Designed variants of a minibinder against mitochondrial m-AAA protease-interacting protein 1

The target was mitochondrial m-AAA protease-interacting protein 1.

Target sequence: MELLFGSSFVYLARDSHQRAFALVSKLLSECKFDALEELVAHEVLQKLKEKCVLLPDNHKSALAAAADEIMYTTTGDVGIFYDKSGRKYVSILMRFWYLTSADLPDETPDGTKVFQIVIGDENVKETKRLLTADYEFHREFTQGVQPHWIITRIEHSKILE

Starting binder sequence: QKRPDRIRELAKKIVRSLKERLSDSGSADEDEQAEIIAELIPEIFREDDISVTKEELREFFQYAMERVR

Modelled complex:
């Protein structure tokens, strides 16, 4: 898949976004909202605070994804726009497919299935669940401004919507 | 016998099943393809009592998606 900026840009951005997802999801699972203030848009973070503190511990644990737990990443909508001042912005919606050891039911309350996979070898096996999360990243590309991603949308399917 | 060959054969099974489902459903974007693969994995791995490492599963996902595009 290629963006308007070429394949090299998409490749670098994808790897960066996986690392950002791993960092932010872990901080979110630990309710470390102060650390998220520089990484997540303010209005989004305020809503997340209200939702996350109500989650059971097993659901909070299911938010975290270490980098080696990310199995696949898809890129959705990509937006390029300019504001009134002429600043250039790029938004990228990404979906992450990740494994968790969190103890979740086989179906969510709304009946959505939670896929289970056995990870390991013949001696040590662990059943993990495969979940999805959707993160939207915004980045200013104005000349002279240091690039910085801000997350403008966070959804963890079946857990945090 | 050889673990890499076994994983490759399972990936071929999933690619075939995925292509059959796409033929039935009509259109599928990358998210839909990944969802179908995620659904098929537990079915196929359970039938053969197979477990995989995280790296193998990641490679498996990538392989299956590349073969369908």
């Amino acid at each position: 898949m290629e963006l308007l900026f070429g394949s090299s840009f998409v490749y670098l951005a994808r790897d960066s976004h996986q690392r950002a997802f791993a960092l932010v999801s872990k901080l979110l699972s630990e309710c470390k909202f102060d650390a998220l203030e520089e990484l997540v848009a303010h209005e989004v973070l305020q809503k997340l605070k209200e939702k996350c503190v109500l989650l059971p511990d097993n659901h909070k644990s299911a938010l975290a994804a270490a980098a080696d737990e990310i199995m696949y990443t898809t890129t959705g909508d990509v937006g390029i726009f300019y504001d009134k001042s002429g600043r250039k912005y790029v938004s990228i919606l990404m979906r992450f497919w990740y494994l968790t050891s969190a103890d979740l039911p086989d179906e969510t309350p709304d009946g959505t299935k939670v896929f289970q996979i056995v990870i390991g070898d013949e001696n040590v096996k662990e059943t993990k669940r495969l979940l999805t999360a959707d993160y939207e990243f915004h980045r200013e590309f104005t000349q002279g401004v240091q690039p910085h991603w801000i997350i403008t949308r966070i959804e963890h399917s079946k857990i945090l919507e | 016998q050889k673990r890499p060959d076994r994983i490759r054969e399972l990936a071929k099974k999933i690619v075939r099943s995925l292509k059959e489902r796409l033929s039935d459903s009509g259109s599928a974007d990358e998210d839909e393809q990944a969802e179908i693969i995620a659904e098929l994995i537990p079915e196929i791995f359970r039938e053969d009592d197979i477990s995989v490492t995280k790296e193998e599963l990641r490679e498996f996902f990538q392989y299956a998606m590349e073969r369908v595009r």

All structures and changes in binding described here were computed, and none was measured.

The first variant, p.Glu30Ser + p.Glu35Leu in binder helix 2, was predicted to bind worse than the starting design. Glu30 had hydrogen-bonded to target Tyr72 and lain against Thr74, whereas the shorter serine made no lasting contact. Leu35 moved from target Phe115 to Trp97, a hydrophobic pairing that apparently did not compensate. The start remained the working design.

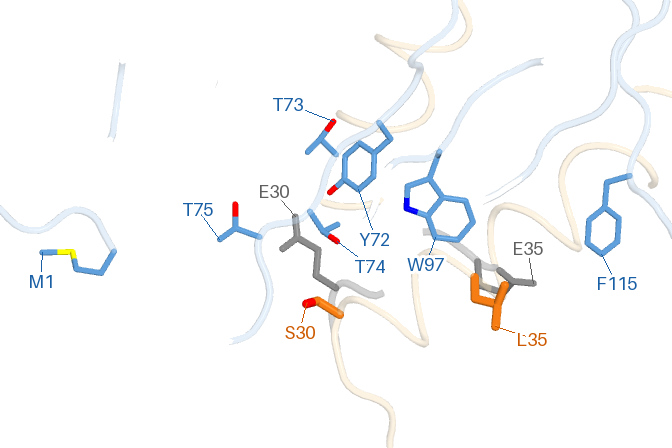
p.Glu30Ser + p.Glu35Leu near target Tyr72, Thr74, Trp97 and Phe115, with old side chains gray, new ones orange and target residues blue. Each close-up shows one of several predicted models, with close polar atoms joined by dashes; the text goes by what most predictions agree on, which may be fewer bonds.

Also in helix 2, p.Ala34Trp + p.Glu39Tyr underperformed in silico. The tryptophan reached target Trp97, Leu130 and Thr132 but gave up alanine's contact with Tyr72, and Tyr39 only grazed target Phe115. Binder Glu30 and Asp31 lost their hydrogen bonds to the target, suggesting that the added bulk displaced the helix.

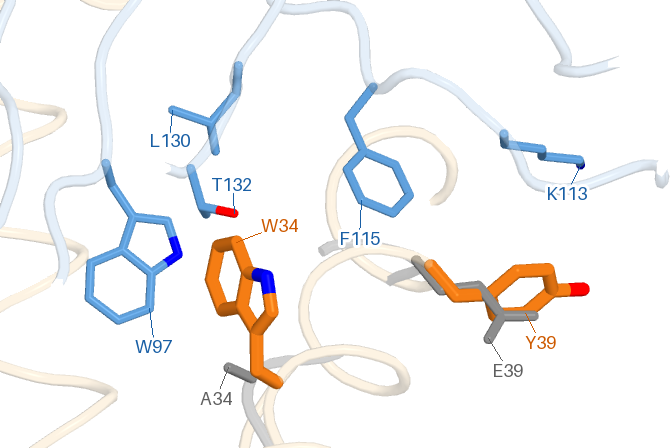
p.Ala34Trp + p.Glu39Tyr near target Trp97, Phe115, Leu130 and Thr132, with the old binder overlaid on the new pose.

Predicted binding was essentially unchanged by p.Glu30Ala + p.Ala38Pro. Ala30 lacked the glutamate's contacts with target Tyr72 and Thr74, and residue 38, within helix 2, shifted from target Phe115 to Trp97. The contacts did not explain why these losses were tolerated, and neither change was kept.

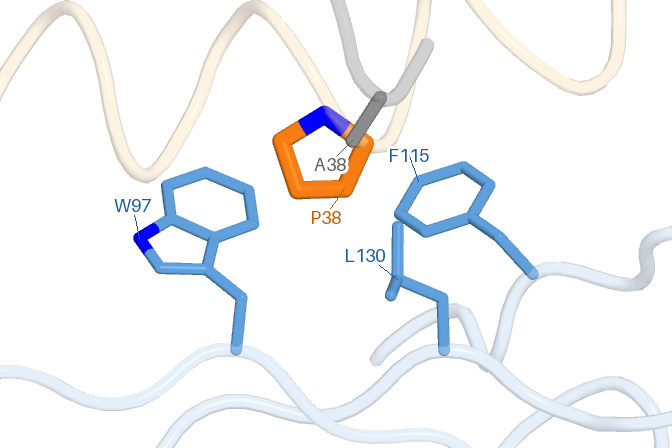
p.Ala38Pro beside target Trp97, Phe115 and Leu130.

The pair p.Pro42Thr + p.Met65His was predicted to bind more tightly. In helix 3, histidine preserved methionine's packing against target Tyr72 and added a hydrogen bond to it, although binder Glu30 lost its own. Thr42 touched target Gln116 more lightly than proline had, but may have suited helix 2 better by restoring a backbone amide hydrogen. Either change could have been responsible, and both entered the working design.

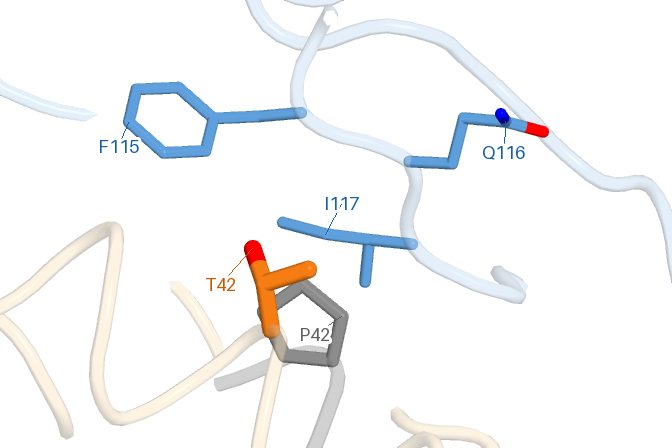
p.Pro42Thr beside target Phe115, Gln116 and Ile117.

A predicted loss followed p.Ser51Val + p.Val52Trp + p.Leu57Phe. In the loop before helix 3, Val51 added contact with target Gly120, while Trp52 merely retained the backbone hydrogen bonds to Val118 and Gly120. Phe57, in helix 3, extended leucine's hydrophobic contacts to target Ile119 and Leu130. However, binder Asp31 and His65 lost their hydrogen bonds to target Thr74 and Tyr72, so the larger residues may have disturbed the fit elsewhere.

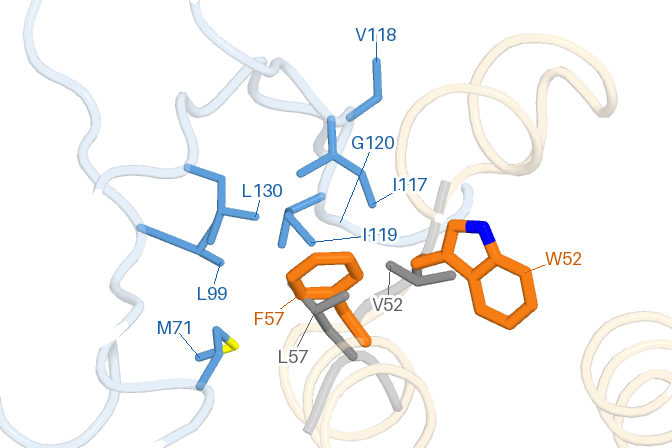
p.Leu57Phe and p.Val52Trp among target Met71, Leu99, Ile117 to Gly120 and Leu130.

The combination p.Asp31Leu + p.Ser51Asn + p.Arg58Ile was expected to reduce affinity greatly. Leu31 lay against target Gly76 and Arg95 but could not hydrogen-bond to Thr74. In helix 3, Ile58 still met target Met71 but lost arginine's bonds to the backbone of Asp68 and Ile70. These polar losses probably outweighed a new bond from Asn51 to the backbone of target Gly120.

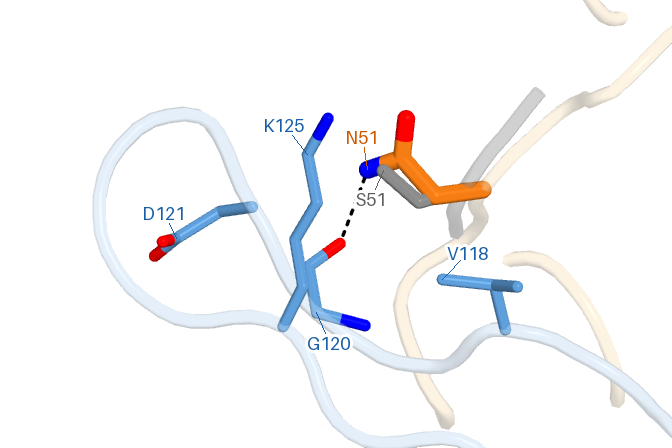
p.Ser51Asn near target Val118, Gly120, Asp121 and Lys125.

With p.Ala34Asn + p.Glu39Leu + p.Thr42Ser, the binder was predicted to bind more weakly. All three helix 2 positions kept their target partners: Tyr72 and Trp97 for residue 34, Phe115 for residue 39, and faintly Phe115 and Gln116 for residue 42. The contacts offered no explanation, although asparagine and serine are generally modest helix formers.

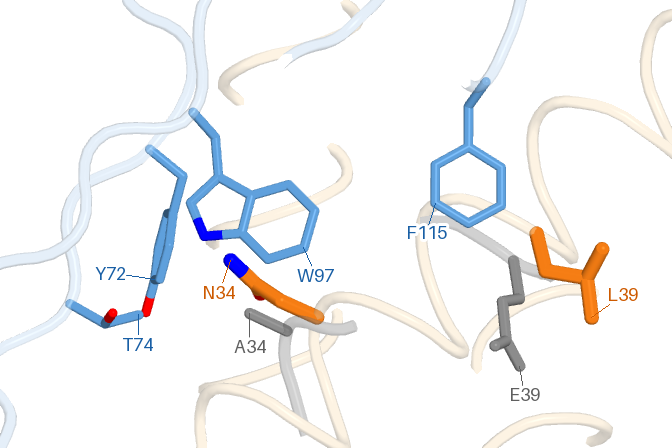
p.Ala34Asn + p.Glu39Leu near target Tyr72, Thr74, Trp97 and Phe115.

The variant p.Glu30Asp + p.Asp31Ser outperformed the working design in silico by a wide margin and replaced it. Asp30 maintained contact with target Thr74, and Ser31 kept the hydrogen bond to that residue while also resting against Arg95. In helix 3, binder Phe61 gained contact with target Trp97. Shorter polar side chains may have let the binder settle closer to the target strands.

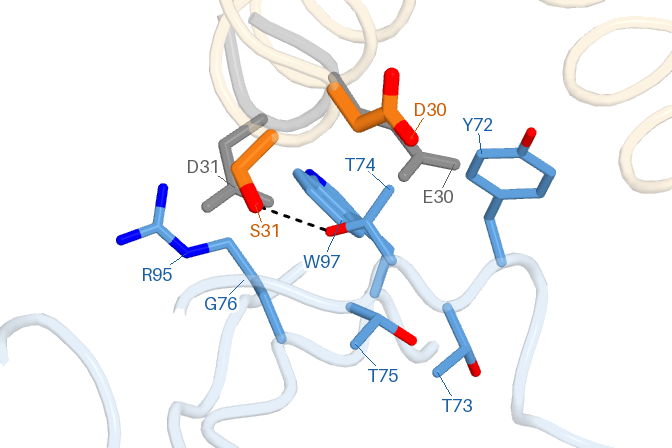
p.Asp31Ser and p.Glu30Asp beside target Tyr72 to Gly76, Arg95 and Trp97.

A large loss was predicted for p.Ala38Ile + p.Val52Tyr. Isoleucine added target Trp97 and Leu130 to alanine's contact with Phe115, but binder Glu35 came away from Phe115. Tyr52 made only the backbone bonds that valine had made. The branched isoleucine may have crowded helix 2, or the tyrosine may have fitted the loop poorly.

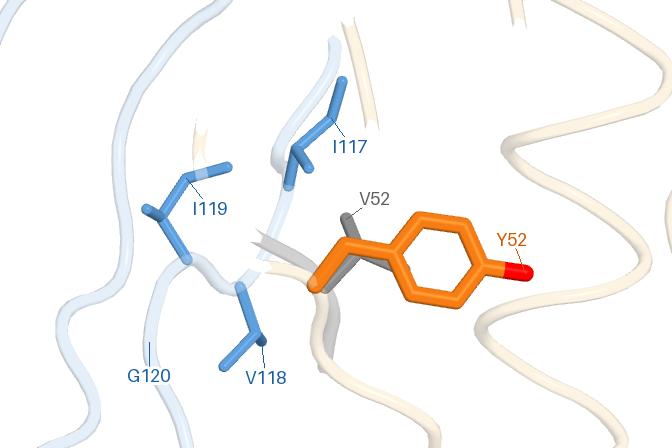
p.Val52Tyr alongside target Ile117 to Gly120.

The changes p.Asp30Ala + p.Glu39Asn + p.Val52Ile were predicted to make binding much worse. Ala30 scarcely reached target Thr74, and binder Ser31 switched its hydrogen bond from Thr74 to Arg95. Asn39 and Ile52 preserved their predecessors' contacts. A loosened hold on Thr74 was a possible cause, although alanine at position 30 had been tolerated in an earlier context.

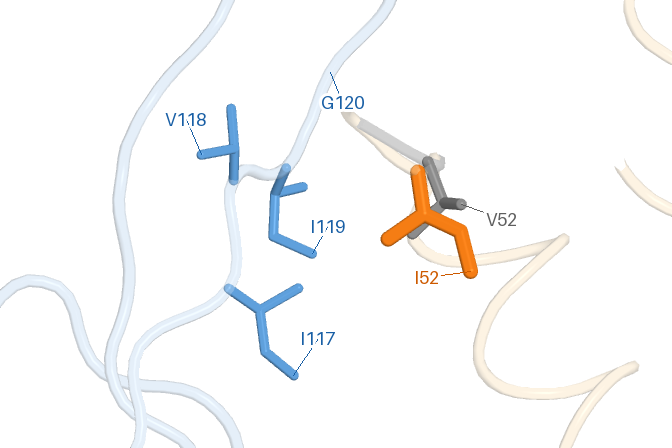
p.Val52Ile alongside target Ile117 to Gly120.

In helix 3, p.Lys54Tyr + p.Phe61Trp markedly underperformed in silico. Lys54 had formed salt bridges with target Asp68 and Glu69. Tyrosine hydrogen-bonded to target Glu69 and Lys128 and reached Leu99 and Ile119, but offered the acidic pair no positive charge, a likely cost. Trp61 met the same target residues as phenylalanine (Met71, Tyr72, Trp97 and Leu130), while binder Leu57 lost touch with target Leu99.

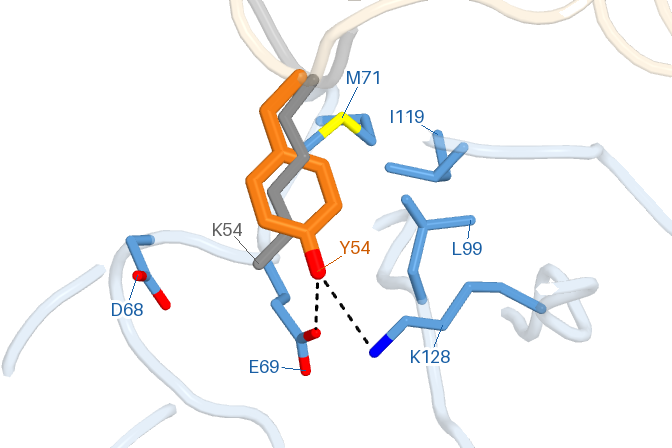
p.Lys54Tyr among target Asp68, Glu69, Met71, Leu99, Ile119 and Lys128.

Much weaker binding was predicted for p.Asp30Gly + p.Leu57Phe + p.Ser65-bearing p.His65Ser. Gly30 hardly touched target Thr74, whereas Ser65 retained histidine's hydrogen bond and packing with Tyr72. Phe57 exchanged target Ile117 for Leu130, and binder Phe61 lost both Met71 and Leu130, suggesting that the two rings competed for the same hydrophobic surface.

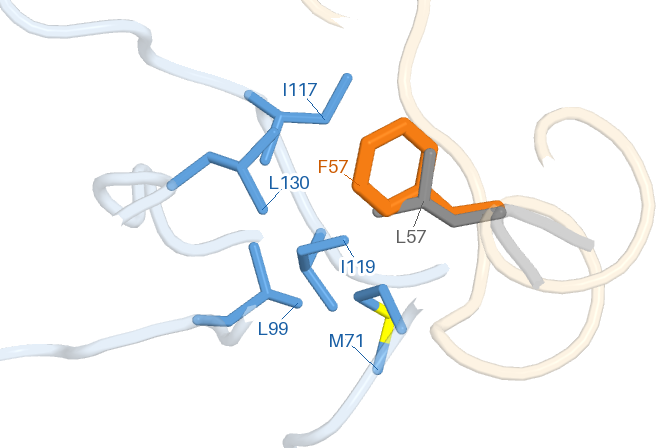
p.Leu57Phe among target Met71, Leu99, Ile117, Ile119 and Leu130.

The pair p.Ile41Gln + p.Ser51Asn brought a steep predicted loss. Asn51 kept serine's contacts and added hydrogen bonds to the backbone of target Gly120 and Asp121. In helix 2, Ile41 had only brushed target Ile117, and glutamine made no stable contact. Isoleucine may have supported the binder's own core, but both variants carrying Asn51 fared poorly, so the cause remained unresolved.

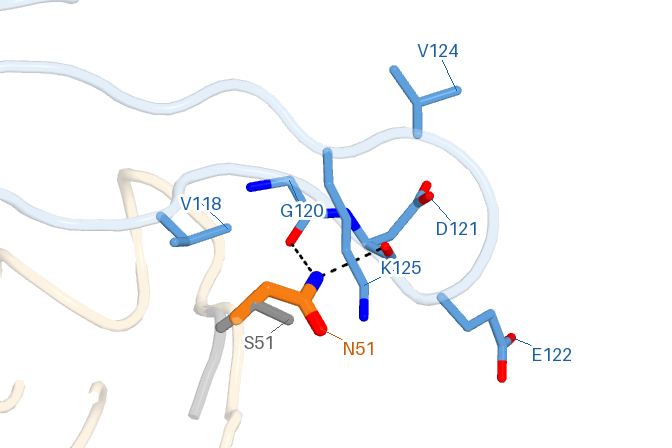
p.Ser51Asn near target Val118, Gly120, Asp121 and Lys125.

Affinity was expected to fall sharply with p.Gln1Pro + p.Ala38Ser + p.Lys54Ala. The binder's first residue stayed clear of the target, and Ser38 loosened alanine's contact with target Phe115. Ala54 still touched target Met71 but forfeited the salt bridges to Asp68 and Glu69. As with tyrosine there, the missing charge was a plausible contributor.

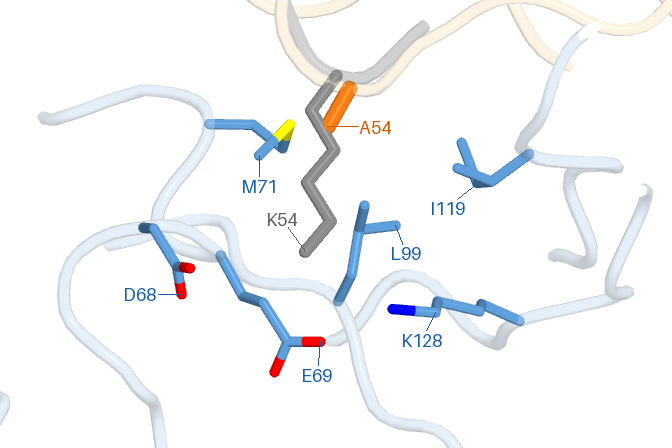
p.Lys54Ala near target Asp68, Glu69, Met71 and Lys128.

The helix 2 changes p.Glu35Asp + p.Thr42Ala + p.Glu43Asn gave a predicted gain and were carried forward. Glu35 had rested against target Phe115, whereas the shorter aspartate formed a salt bridge with Arg95 and a hydrogen bond with Trp97. Ala42 touched target Phe115 as threonine by then did, residue 43 remained outside the interface, and binder Asp30 left target Thr74. The new polar pairing was the likeliest explanation, although it was not tested alone.

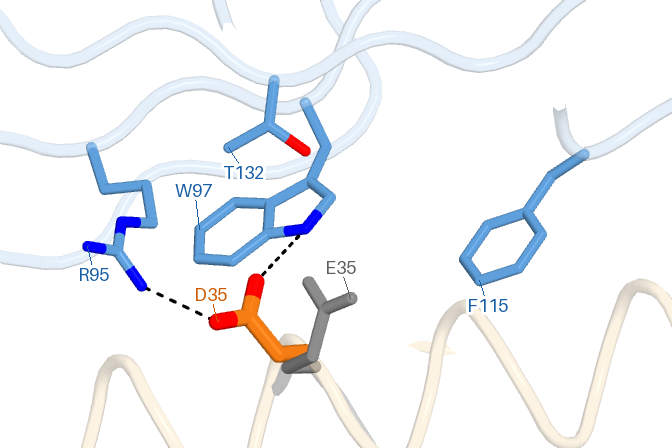
p.Glu35Asp beside target Arg95, Trp97, Phe115 and Thr132.

The variant p.Ile50Trp + p.Val52Met + p.Arg58Met was predicted to bind far more weakly. In the loop, Trp50 skimmed target Val118 as isoleucine had, and Met52 kept the backbone pairing. Met58 retained contact with target Met71 but lost the bonds to the backbone of Asp68 and Ile70, and binder Lys54 lost its salt bridge to Asp68. Arginine may therefore have helped to secure helix 3 at this acidic site.

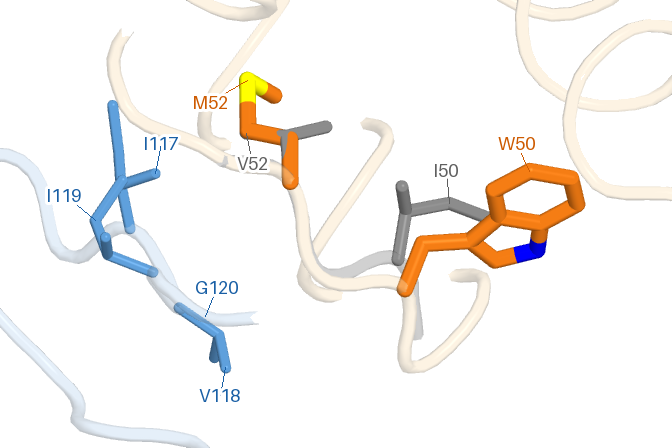
p.Val52Met and p.Ile50Trp alongside target Ile117 to Gly120.

For p.Glu39Lys + p.Thr53Gln + p.Arg69Trp, the predicted loss was large. Lys39 stayed against target Phe115 despite the reversed charge, and Gln53, in the loop, remained peripheral near target Gly120. At the C terminus, tryptophan settled against target Tyr72, which arginine had barely reached. Binder Ala34 lost Tyr72 and Ser31 lost Thr74 and Arg95, suggesting that this part of helix 2 had been dislodged.

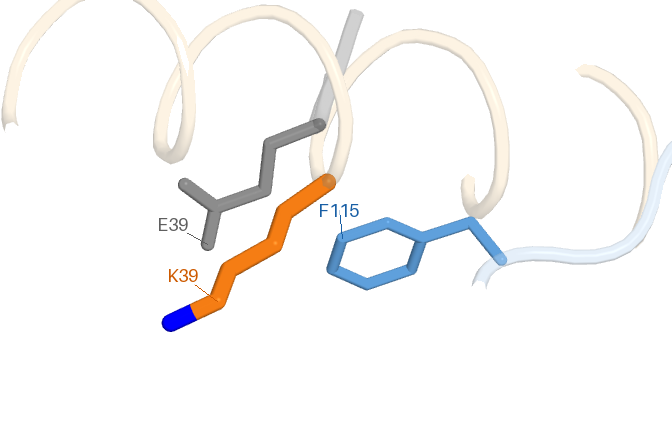
p.Glu39Lys beside target Phe115.

The best design overall carried p.Glu30Asp + p.Asp31Ser + p.Glu35Asp + p.Pro42Ala + p.Glu43Asn + p.Met65His. It was predicted to bind far better than the start, with a confidently modelled interface.

Final binder sequence: QKRPDRIRELAKKIVRSLKERLSDSGSADDSEQADIIAELIANIFREDDISVTKEELREFFQYAHERVR

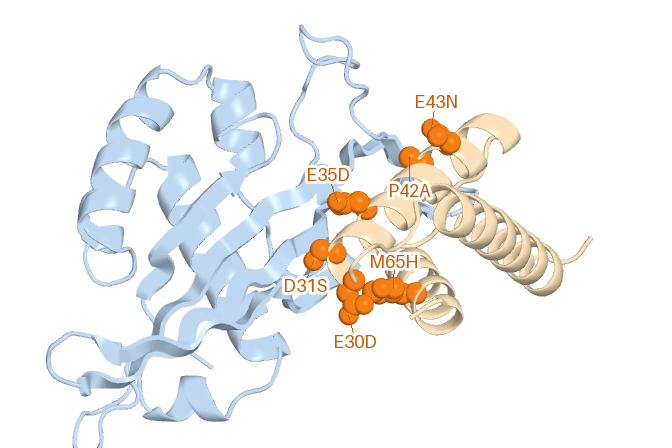
The final complex, with the target pale blue, the binder pale orange and side chains differing from the start as orange spheres.

Although no change was tested alone, the predictions favored compact side chains along binder helix 2: serine at 31 for target Thr74 and Arg95, aspartate at 35 for Arg95 and Trp97, and alanine at 34, 38 and 42 against Tyr72, Trp97 and Phe115. In the loop, they favored keeping Ser51 and Val52, whose backbone paired with target Val118 and Gly120. In helix 3, they favored positively charged Lys54 and Arg58 facing target Asp68 to Ile70, hydrophobic Leu57 and Phe61 over the surface around Met71, and hydrogen-bonding His65 at Tyr72. Variants that removed either of those positive charges, enlarged residues 34, 52, 57 or 61, or replaced Glu39 were all predicted to bind worse, even when they added contacts.